Side-chain changes in a minibinder for an Aha1-like domain

An exposed β-strand poses a mixed chemical problem: its backbone needs hydrogen-bond partners, while the side chains around it range from oily to charged. Here the strand belongs to an Actinomycetes protein containing an Activator of Hsp90 ATPase homologue 1/2-like C-terminal domain. An 80-residue minibinder pairs its second strand with it and lays its first helix alongside. All structures and effects described here come from computation, not from laboratory measurement.

Target sequence: MTTRHASRRGTLGVTEDGRFRVHLERRLPYTPALVWEWIADPGRLARWLPGSRIDATVGGEVRFDFGEEGTATGTVLEAVPPGADGRLTHTWVWAGVPESTVRWTVTAGDAGEGSVLTVVHSEVLREPAADFAAGWHVMLDALELIMAGDPADAAWGAMEEIAGLYPSS

Starting binder: NNKNGTISFDDEDDGDGPMTYYVNSPELLEALEAMFEELRKIKSPKERKEAKKKMKEYLKKLAEELIEEGEDVLLTVKKN

Each step makes one change to the best design so far.

1. Q: Binder Phe36, in the first helix, rests against target Val14, Thr15 and Glu16. What does F36H do? A: Predicted affinity is about the same, so Phe36 stays. Histidine touches the same residues and adds a hydrogen bond to the Thr15 backbone, suggesting that either flat ring can cover this patch.

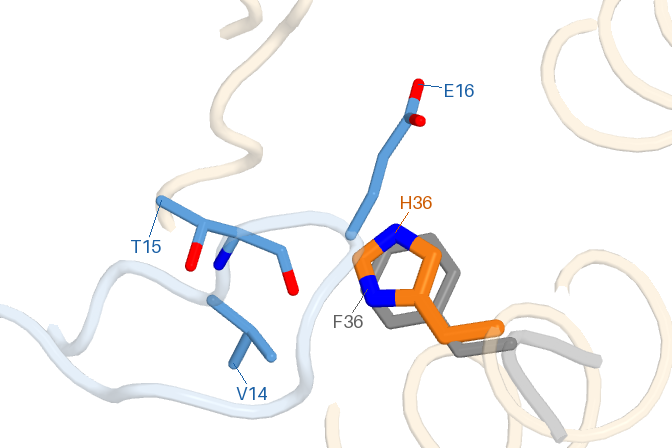
F36H, with the old side chain in gray, the new one in orange, and target Val14, Thr15 and Glu16 in blue. In every panel, a dashed line is a polar contact in that particular model; a bond that most other predictions lack is treated as absent in the text.

2. Q: Binder Ser25, in a loop, only grazes target Pro167. What follows from S25V? A: Affinity is expected to hold steady, and the change is set aside. Valine finds no lasting contact, so this position probably contributes little. Elsewhere, the first helix gains contacts with target Phe20 and Pro167 and loses some with Glu16.

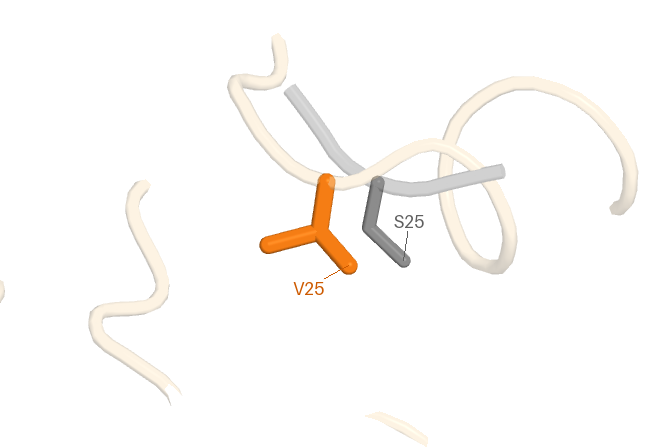
S25V, with no target residue near enough to show.

3. Q: Binder Pro26, early in the first helix, leans on target Pro167. How does P26L fare? A: No real shift in affinity is predicted, and Pro26 remains. Leucine meets the same target proline, apparently an equivalent nonpolar contact.

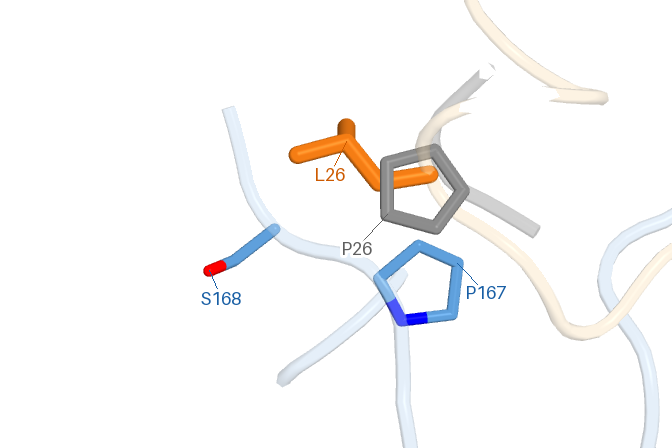
P26L beside target Pro167 and Ser168.

4. Q: Binder Leu32, in the first helix, has no consistent contact with the target. What about L32I? A: This change is expected to enhance affinity and is carried forward. Isoleucine reaches target Val14, probably because branching nearer the backbone suits that nonpolar neighbor. Binder Leu29 also gains contact with target Pro167, and binder Arg48 forms a salt bridge with target Glu16.

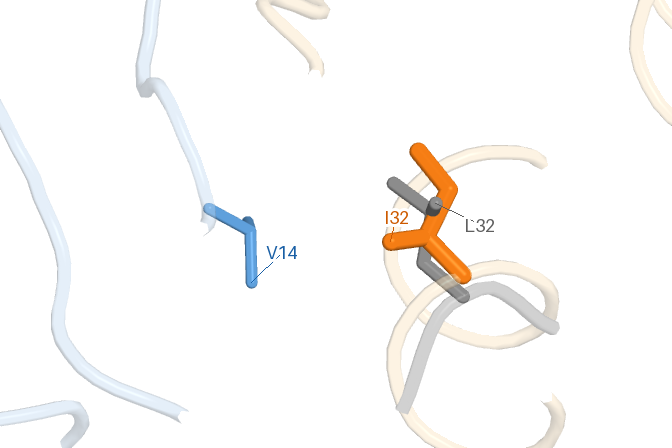
L32I beside target Val14.

5. Q: Binder Leu29, in the first helix, sits against target Phe20 and Pro167. What happens with L29F? A: It is expected to reduce affinity greatly, so Leu29 stays. The variant cannot be placed reliably on the target, leaving its contacts unknown. A broad, rigid ring may not fit the space.

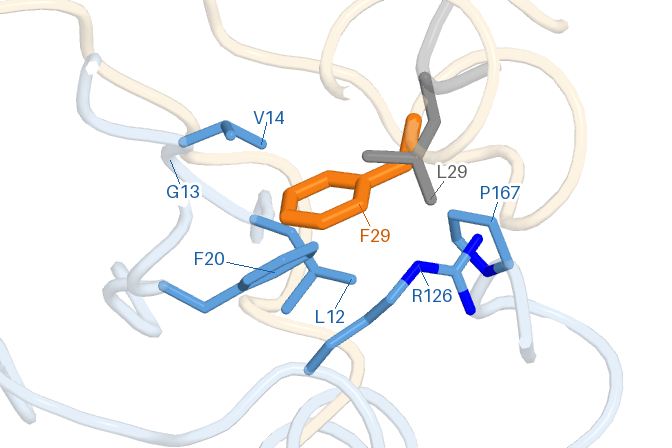
L29F overlaid on the earlier design's pose, with target Leu12, Val14, Phe20, Arg126 and Pro167.

6. Q: Binder Glu33, in the first helix, lies against target Arg126 and forms a salt bridge with it. What does E33S do? A: Reduced affinity is expected, and the change is dropped. Serine hydrogen-bonds to Arg126 but seems too short to nestle against it. Binder Tyr22 also loses its contacts with target Arg21, which may add to the cost.

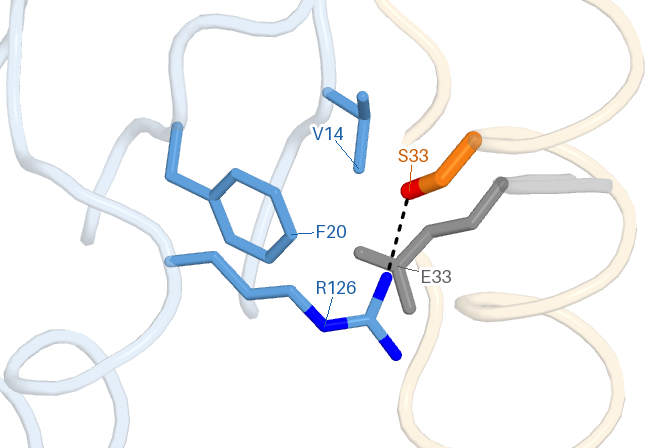
E33S with target Val14, Phe20 and Arg126.

7. Q: Binder Tyr22, on the pairing strand, touches target Gly13, Arg21 and His23 and hydrogen-bonds to Arg21. How does Y22F compare? A: It is expected to reduce affinity, so tyrosine is retained. The ring still covers Gly13 and His23 but no longer engages Arg21, which points to a useful role for the hydroxyl.

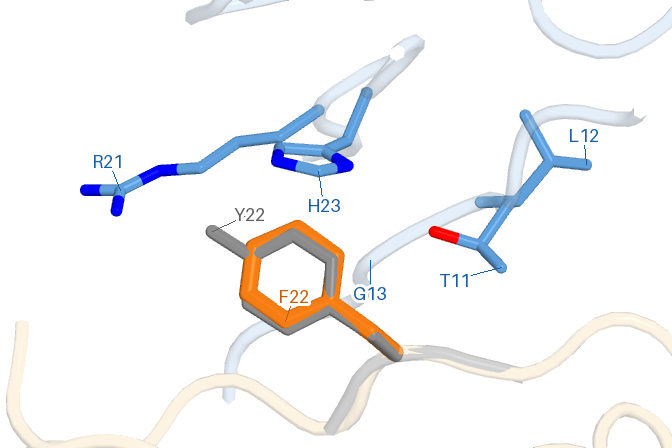
Y22F with target Gly13, Arg21 and His23.

8. Q: Binder Lys52, in the second helix, forms a salt bridge with target Glu16. What comes of K52R? A: Enhanced affinity is expected, and Arg52 joins the best design so far. The bridge persists, while the one from binder Arg48 disappears. Binder Pro18 now touches Glu16, and binder Met19 pairs with its backbone. Arginine's broader charged group may hold this target loop in a more favorable position.

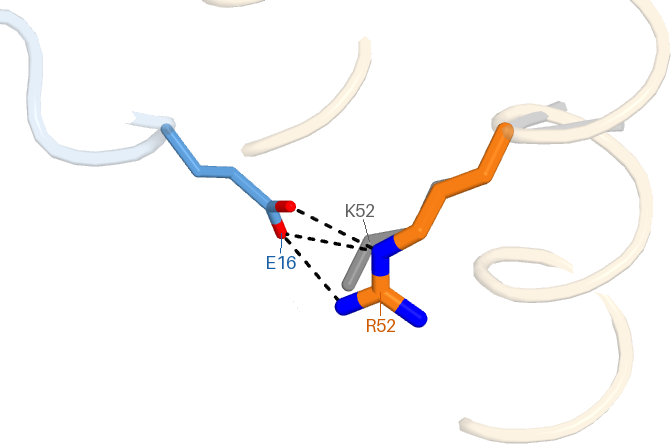
K52R beside target Glu16.

9. Q: Binder Arg48, in the second helix, now only brushes target Glu16. Does R48N matter? A: It is expected to reduce affinity and is not kept. Asparagine makes no stable target contact, and binder Met19 and Leu39 lose interactions with Glu16. A positive charge near that glutamate may help even without a direct bridge.

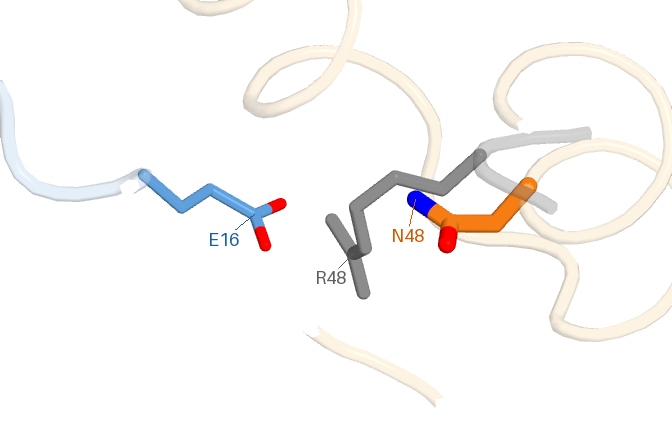
R48N with target Glu16.

10. Q: Binder Tyr22 covers target Gly13 and His23 and hydrogen-bonds to Arg21. What is the effect of Y22H? A: A large reduction in affinity is predicted, so Tyr22 stays. Histidine still touches Gly13 and His23 but bonds to target Thr11 instead of Arg21, and binder Met19 loses its backbone bond to target Glu16. The smaller, more polar ring probably replaces neither tyrosine's surface nor its reach.

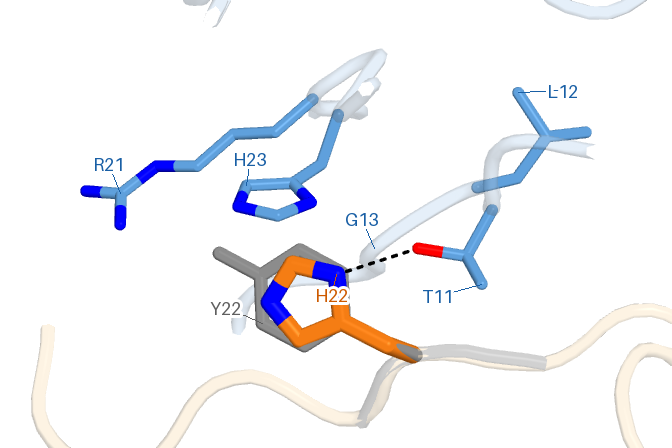
Y22H with target Thr11, Gly13, Arg21 and His23.

11. Q: Starting from those same Tyr22 contacts, what does Y22D do? A: The change is expected to reduce affinity and is left behind. Aspartate forms a salt bridge with target Arg21 and touches Gly13, but loses His23. The charge pair, along with contacts gained elsewhere, seems to repay only part of the ring's loss.

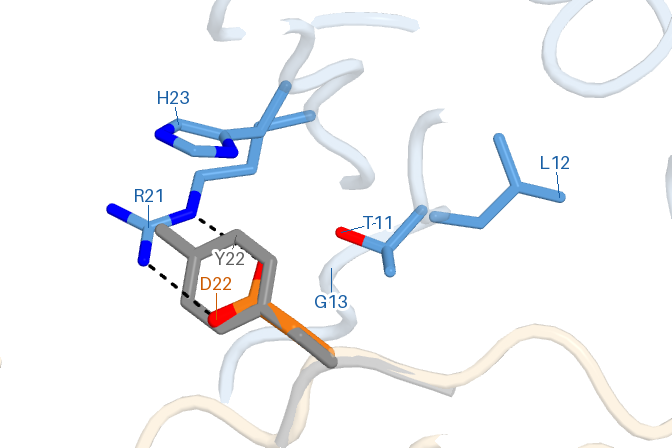
Y22D with target Gly13, Arg21 and His23.

12. Q: Binder Leu74, on the third strand, contacts target Thr11. How does L74T turn out? A: It is expected to enhance affinity and is adopted. Threonine also contacts Thr11, while binder Met19 loses its backbone bond to target Glu16, so the contacts do not explain the gain. Threonine's general preference for β-strands may contribute.

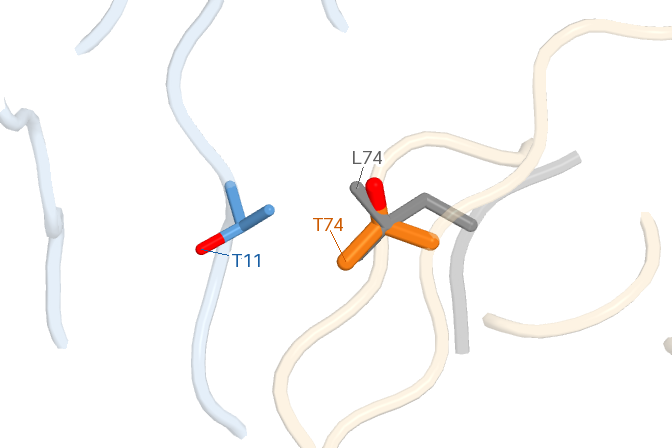
L74T beside target Thr11.

13. Q: Binder Leu29 still meets target Phe20 and Pro167. What about L29R? A: Expected affinity is essentially unchanged, and leucine remains. Arginine touches target Leu12, Phe20 and Ser168 and hydrogen-bonds to the backbones of Pro167 and Ser168. Its flexible chain may fit where a rigid ring does not, with repulsion from nearby target Arg126 perhaps offsetting the new bonds.

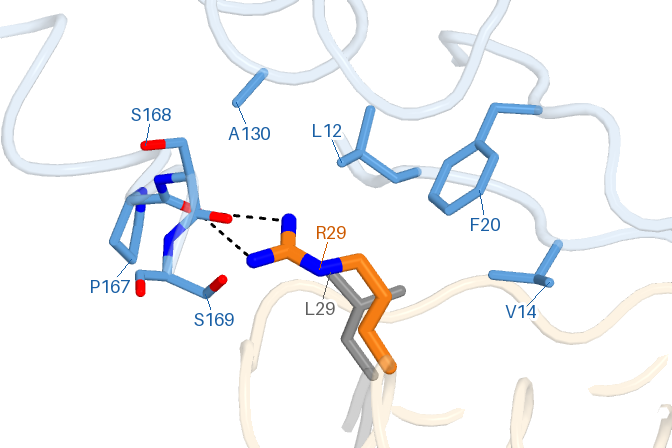
L29R with target Leu12, Phe20, Pro167 and Ser168.

14. Q: Binder Met19, on the pairing strand, now just skims target Val14, Thr15 and Glu16. What follows from M19T? A: The prediction is for similar affinity, so Met19 stays. Threonine is equally peripheral, which may explain the tolerance. Binder Thr20 gains contact with target Arg21, while binder Pro18 and Ile32 lose their target contacts.

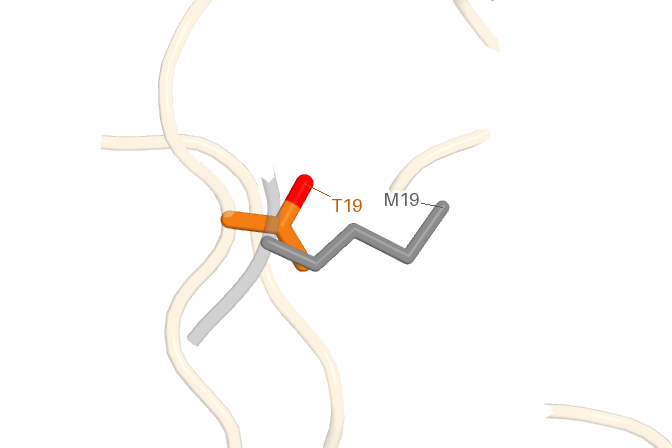
M19T, with no target residue close enough to draw.

15. Q: Binder Tyr22 still spans target Gly13 and His23 and bonds to Arg21. How does Y22Q fare? A: It is expected to reduce affinity sharply and is discarded. Glutamine touches Gly13 and hydrogen-bonds to its backbone and to target Thr11, but loses both His23 and Arg21. The largest losses at this position seem to come when neither a six-membered ring nor a link to Arg21 survives.

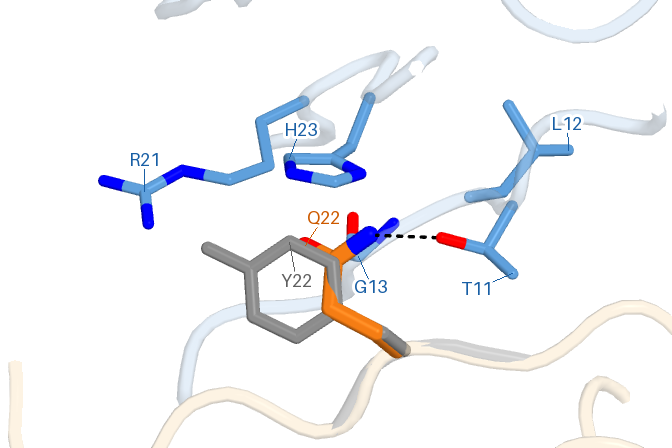
Y22Q with target Thr11, Gly13, Arg21 and His23.

16. Q: Binder Glu33 retains its close contact and salt bridge with target Arg126. What does E33N do? A: Affinity is expected to stay about level, and Glu33 is kept. Asparagine forms no salt bridge but lies against target Phe20 and Arg126. Taken with the serine result, this suggests that filling the space matters more here than charge.

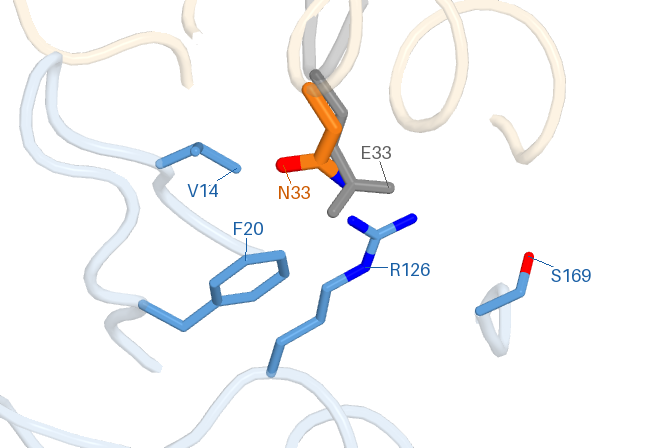
E33N with target Val14, Phe20, Arg126 and Ser169.

The best design overall combines L32I, K52R and L74T, which together are expected to enhance affinity greatly over the start.

Final binder: NNKNGTISFDDEDDGDGPMTYYVNSPELLEAIEAMFEELRKIKSPKERKEARKKMKEYLKKLAEELIEEGEDVTLTVKKN

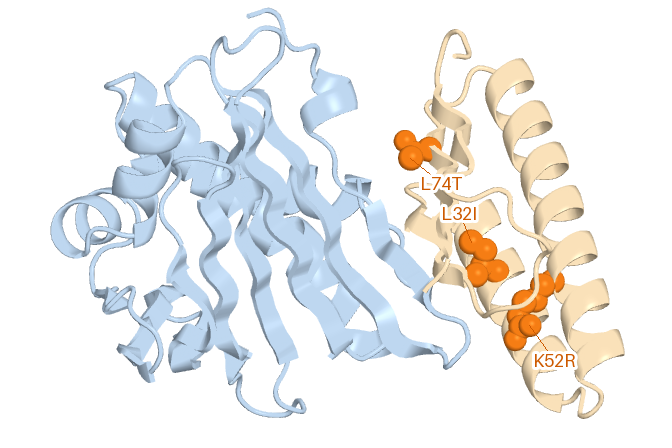
The final complex, with the target in pale blue, the binder in pale orange and the side chains that differ from the start as orange spheres.

The predictions favor a binder that pairs the backbones of its Tyr21 and Val23 with target Val14 and Leu12. Between those binder residues they favor Tyr22, whose ring covers target Gly13 and His23 while its hydroxyl reaches Arg21. In the binder's first helix, they favor isoleucine at 32 against target Val14, leucine or a flexible arginine at 29 against target Phe20, and glutamate or asparagine at 33 against target Arg126. Position 36 accepts either ring tried. Near target Glu16 they prefer arginine at binder positions 48 and 52, and beside target Thr11, threonine over leucine at 74.

Binder positions 19, 25 and 26 tolerate the changes tried. The predictions argue against phenylalanine at 29, serine at 33, asparagine at 48 and every tested replacement for Tyr22, even those that bring a new hydrogen bond or salt bridge.